Substitutions in a minibinder against a DUF4878 domain-containing protein

The target is a DUF4878 domain-containing protein from Candidatus Viridilinea mediisalina.

Target sequence: MALLVALLLSACGGATTETAPPAGQAPAASEGPEDRVKGFFATLSEAFNDPNLSDEARRTELSDRLANYVEPSEQAQVRSDLQQALAEYAAADFGSMIGEEDLDIRLEVRFTVTETRLVEESADRAKVEVLEGTISTRLAGADAEQMGEFAQMINQESSISEFFGEEDDDRLIDLIKIDNVWYFTDVSDFGF

Starting binder: YSALILAILRVALKRMAKQLKKNDGDEEFVEEIEKAAGDDDFDEDELIEFLSEVAKRVLERRR

Backbone model:
Amino acid sequence: MALLVALLLSACGGATTETAPPAGQAPAASEGPEDRVKGFFATLSEAFNDPNLSDEARRTELSDRLANYVEPSEQAQVRSDLQQALAEYAAADFGSMIGEEDLDIRLEVRFTVTETRLVEESADRAKVEVLEGTISTRLAGADAEQMGEFAQMINQESSISEFFGEEDDDRLIDLIKIDNVWYFTDVSDFGF
Amino acid sequence: YSALILAILRVALKRMAKQLKKNDGDEEFVEEIEKAAGDDDFDEDELIEFLSEVAKRVLERRR
Repeated sequence: MALLVALLLSACGGATTETAPPAGQAPAASEGPEDRVKGFFATLSEAFNDPNLSDEARRTELSDRLANYVEPSEQAQVRSDLQQALAEYAAADFGSMIGEEDLDIRLEVRFTVTETRLVEESADRAKVEVLEGTISTRLAGADAEQMGEFAQMINQESSISEFFGEEDDDRLIDLIKIDNVWYFTDVSDFGF
Repeated sequence: YSALILAILRVALKRMAKQLKKNDGDEEFVEEIEKAAGDDDFDEDELIEFLSEVAKRVLERRR
């Protein structure tokens, strides 16, 4: 009796009329080329700021997620390159890198992409322009605060265009659609 | 280093050049950095050499 009453109350409460959000959810579940670009940079920034980046299993997971943005024929190479890049970033000794071996300093980076534009689209090709976003760098580590002017040079945020380069087409990202999924192609555009 | 890491270091180098121009940087040195940092084929050894040289110059002027 109590179970039957609970079911009727749930039905009367509108639980049976509660539906998945309308058609707007289909665009979110079905990623267009601009969504793929924004998702990649969000995932990349998450990866570079993951608190467990020293853990190889975590780097492997993040590399797999990032490589899944790239066309299948290039995924294995990109996954390997990302694994190495994340390992290098996690282990980076910036002091040693610049010849200051007694300094405990690290370079930290964050990305955002806030605006894009679909420049071209055909049945299986697209170009996306990154219009707005940021890249920020910060000097971290036990000795960072005493670095004075050197830290000032690094502790800045600027347009993400600095990451892409100076030429007009450096902000253009090529995608190809394979089996109804948009993938990055010509991955050299991202410095892999 | 991976190309992705080198791209990040290139951004850092561009920022160093901008700040050196504001503070009291050697104009020829700043121009060398700006030219090199804008080159998509920037060599890893050159990038690290420029980063090290900027650090050396800035830390030497530290008092």

All structures and effects on binding are a prediction model's plausible guesses, not measurements.

The first design makes R15N in the binder's first helix. R15 hydrogen bonds to target I135, T137, Q156 and S158 and forms a salt bridge with E162. The substitution is predicted to stabilize the complex, and this becomes the working design. N15 keeps the bonds to T137 and S158 and rests against Q156, while binder K14 gains a salt bridge to E162. A short amide may suit this polar patch better than a long arginine.

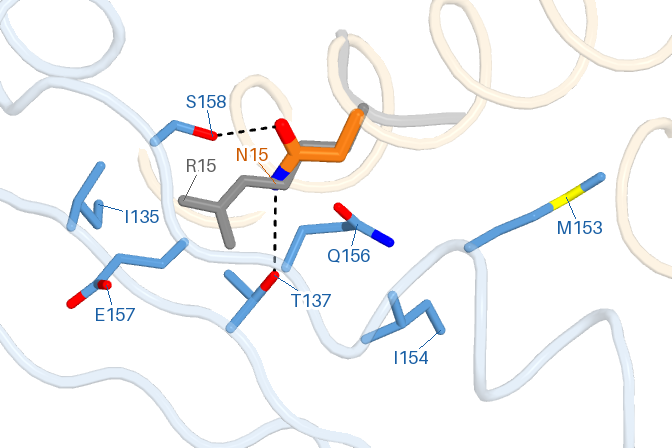
R15N near target T137, Q156 and S158, with the old side chain gray, the new one orange and target residues blue. Here and below, any dashes link polar atoms that lie close in one sampled model; the discussion ignores those that don't recur across predictions.

Next come K18R and F42M. Binder K18 pairs with target E162, while loop residue F42 has no lasting target contact. Predicted binding is essentially unchanged, and neither is kept. R18 makes the same salt bridge and M42 stays off the target, so either positive side chain seems to serve at 18.

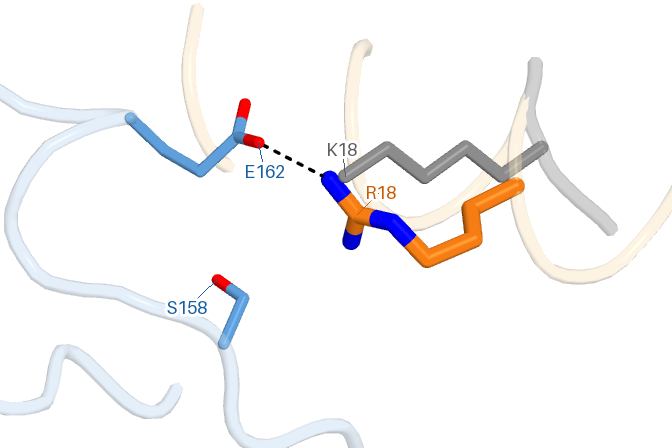
K18R beside target S158 and E162.

A12G and D41A alter a first-helix alanine that touches target L107 and a loop aspartate with no steady partner. The design ranks lower and is dropped. G12 loses the L107 contact and A41 adds none. Glycine may cost both packing and helix stability, though its effect is not isolated.

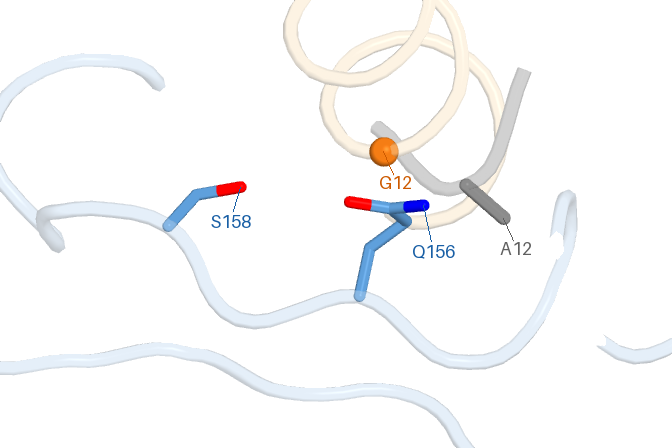
A12G near target Q156 and S158, with the old binder overlaid on the new pose.

Y1D and R61I change both ends of the binder, where Y1 lies against target E88 and M97 and R61 pairs with E149. The ranking hardly moves, so the working design stands. Neither new residue holds a target contact, suggesting that the old interactions contribute little.

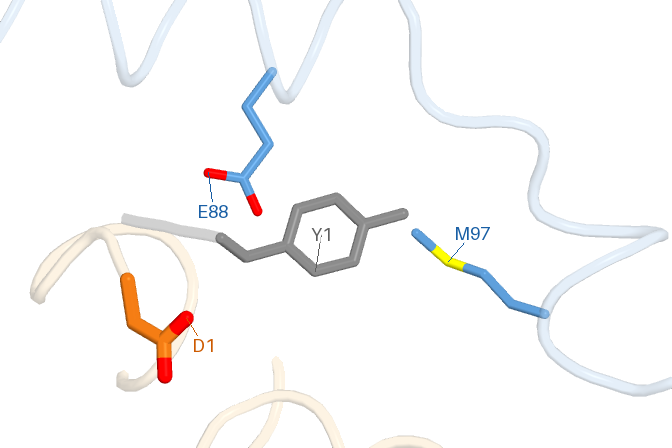
Y1D with target E88 and M97.

S2I is tried with M16I. Binder S2 touches target A85 and hydrogen bonds to E88, while M16 sits against F150, M153 and I154. Predicted binding is much weaker, and both are discarded. I16 keeps the same partners, but I2 only grazes E88, and binder Y1 and L4 lose contacts. The missing hydrogen bonds could matter, as could a β-branched residue in the helix at 16.

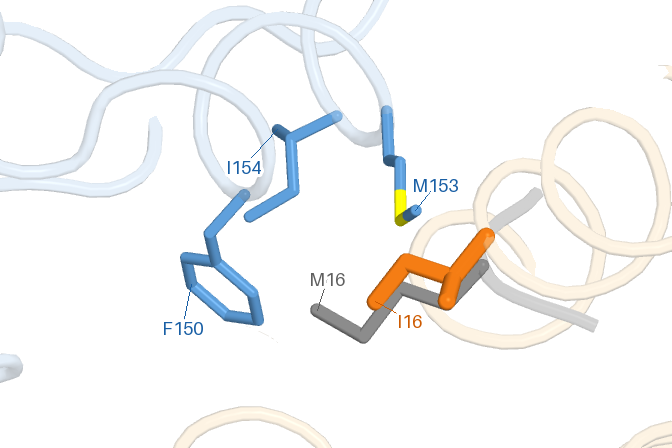
M16I against target F150, M153 and I154.

G38M replaces a second-helix glycine that has no regular contact with the target. The calculation disfavors it, and glycine stays. M38 reaches target M1, while binder L4 and A7 lose target F163 and binder K14 loses its bridge to E162. The new contact apparently does not repay these losses.

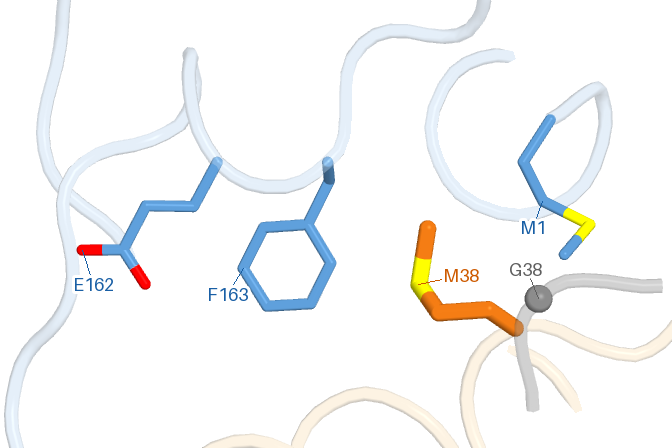
G38M with target M1, E162 and F163.

R10I changes a first-helix arginine that only brushes target L3 and the stretch from E162 to G165. It is predicted to destabilize the complex greatly and is set aside. I10 settles against target L3, and binder L4 loses target F163 amid other shifts. Arginine may help position the helix, but its light contacts do not explain so large an effect.

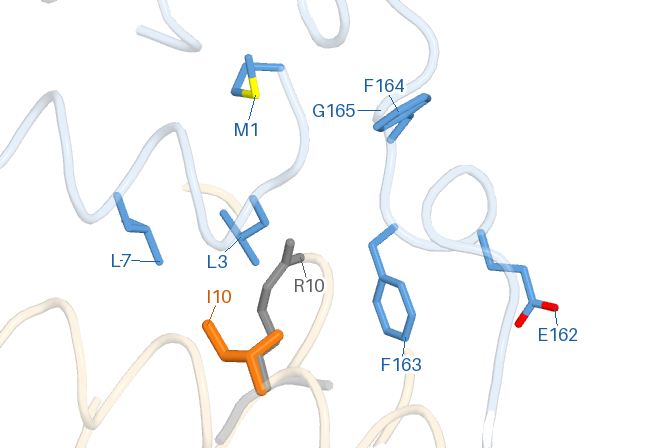
R10I near target L3 and E162 through G165.

Another design combines R10Y, at the same lightly engaged position, with A55L in the third helix, where alanine meets target I98 and F150. It ranks far below the working design. Y10 touches target M1, L55 meets E100, M147 and F150, and binder L4 again leaves F163. The resemblance to R10I suggests that losing arginine could be enough, leaving the effect of A55L uncertain.

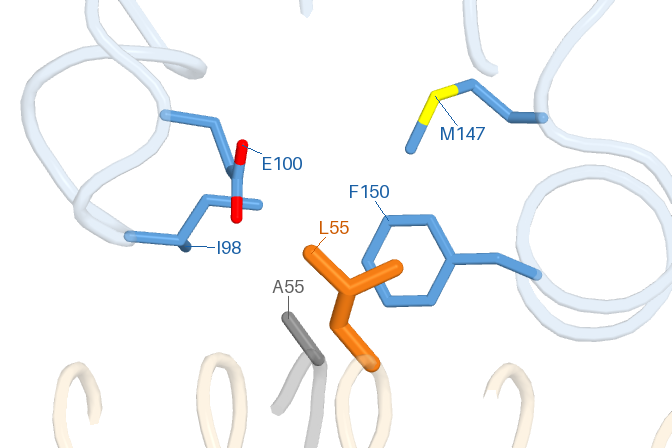
A55L among target I98, E100, M147 and F150.

I8V trims a first-helix residue nestled among target F48, V109 and F111. The calculation strongly disfavors it, so isoleucine remains. V8 touches target L107 and V109 but neither aromatic ring. This hydrophobic pocket probably needs the reach of isoleucine's extra carbon.

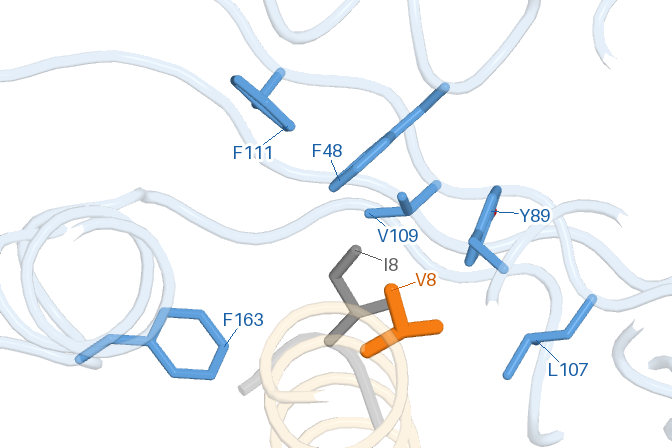
I8V among target F48, L107, V109 and F111.

L20I reshapes a first-helix side chain resting on target M153. Predicted binding stays about level, and leucine is retained. I20 also meets M153, so this contact seems indifferent to branching.

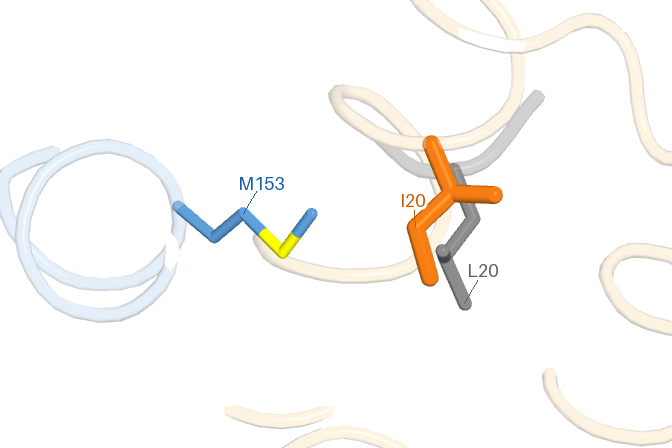
L20I beside target M153.

Y1S and A7K come together. Binder Y1 contacts target E88 and M97, and A7 contacts F163. Predicted binding is stronger, and both enter the working design. S1 barely reaches the target, whereas K7 lies along target F163 and F190 and hydrogen bonds to the F163 backbone. Lysine's hydrocarbon stem and polar tip plausibly explain the gain, although neither substitution is tested alone.

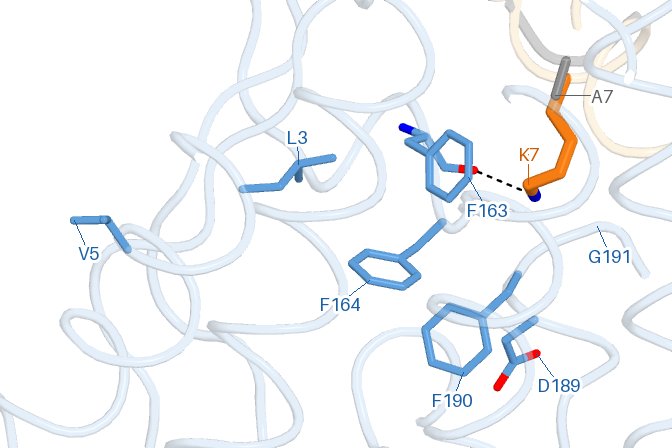
A7K near target F163, D189, F190 and G191.

L9R and V11L both fall in the first helix, where L9 now skims target L107 and V11 contacts I135 and E162. The pair is predicted to destabilize the complex severely and is not adopted. R9 meets target M97 and L11 keeps only I135, while binder I8 loses F111 and binder K14 loses its E162 bridge. Either a charge near hydrophobic surface or a reshaped residue 11 could unseat the helix.

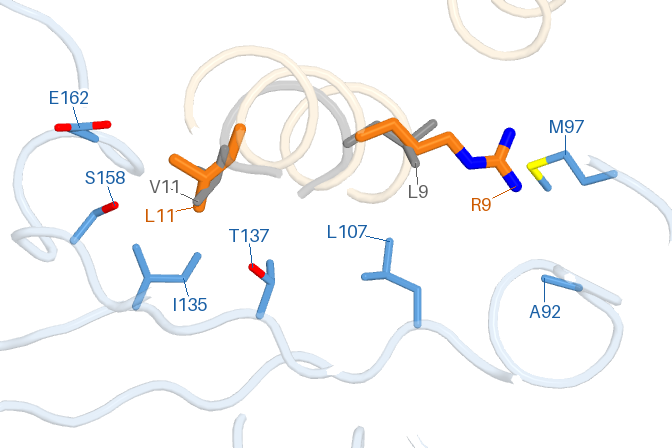
V11L and L9R with target M97, L107, I135 and E162.

L4V shortens a binder residue that touches target F48, A85 and F163 and shares a backbone hydrogen bond with G191. The calculation has no clear preference, so L4 stays. V4 retains target F48 and F163 and adds F192, which may offset what it gives up.

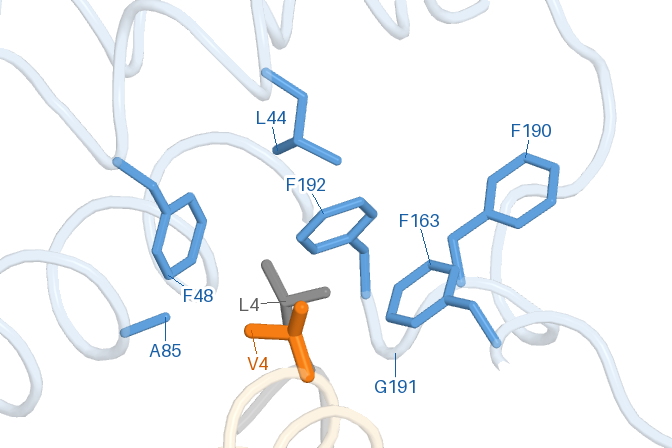
L4V among target F48, A85, F163 and F192.

A12L is paired with L59K. Binder A12 currently has no steady partner, and L59 in the third helix lies against target E100 and M147. The design ranks higher and becomes the working design. L12 fits against target L107, T137 and I154, and K59 forms a salt bridge with E100. Filling a largely hydrophobic gap and complementing an acid could both help, but their shares cannot be separated.

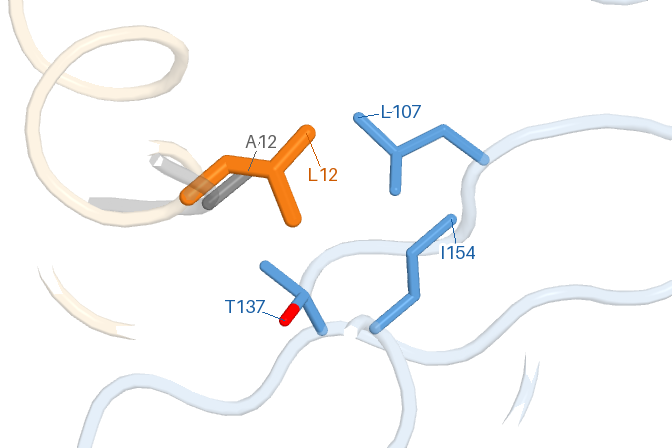
A12L with target L107, T137 and I154.

V11I and S52R follow. Binder V11 contacts target I135, E162 and F163, and S52 in the third helix touches I98. Predicted binding is much the same, and neither is carried forward. R52 adds hydrogen bonds to the target backbone at S96 and M97, but I11 loses F163 and binder K18 loses its salt bridge. Gains and losses may cancel.

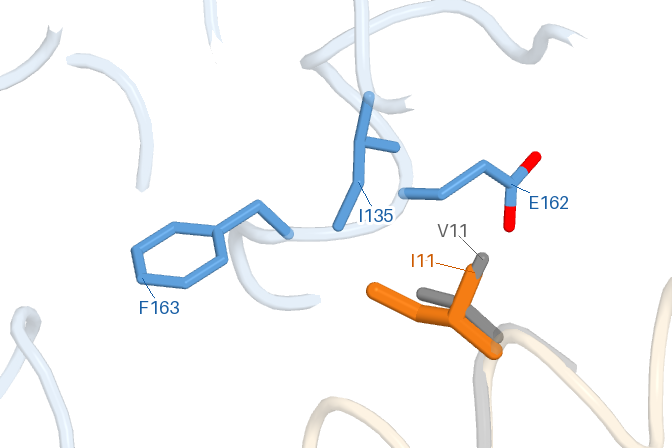
V11I beside target I135, E162 and F163.

K18R is now made alone, at the binder lysine paired with target E162. It ranks alongside the working design and is not kept. R18 preserves the salt bridge, again suggesting that the two bases are interchangeable here.

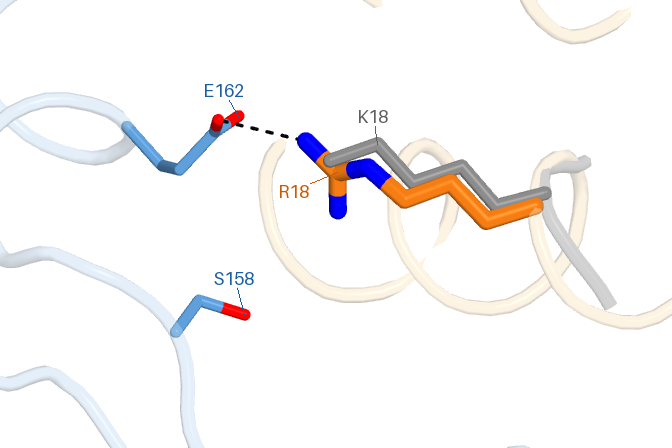
K18R with target S158 and E162.

The best design carries Y1S, A7K, A12L, R15N and L59K. Its predicted binding is far stronger than that of the starting binder, and its interface is modelled with confidence.

Final binder: SSALILKILRVLLKNMAKQLKKNDGDEEFVEEIEKAAGDDDFDEDELIEFLSEVAKRVKERRR

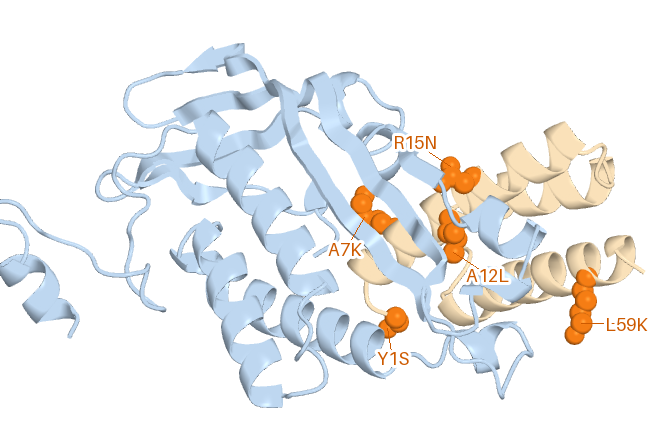
The final complex, with the target pale blue, the binder pale orange and side chains that differ from the start as orange spheres.

The predictions favor a binder whose first helix presents a closely fitted hydrophobic face. Isoleucine at 8 reaches target F48, V109 and F111, flanked by leucine or valine at 4, valine or perhaps isoleucine at 11, leucine at 12 and methionine at 16. Around this face they favor asparagine at 15 by target S158, arginine at 10, and positive residues at 14 and 18 facing target E162. The third helix covers target I98 and F150. Lysines at 7 and 59, reaching target F163 and E100 respectively, belong to favored pairs of substitutions, as does leucine at 12.

The calculations argue against shortening binder I8, replacing R10 with a hydrophobic residue, or placing methionine at 38. With less certainty, because each came with a second substitution, they also disfavor glycine at 12, isoleucine at 2 or 16, arginine at 9 and leucine at 11.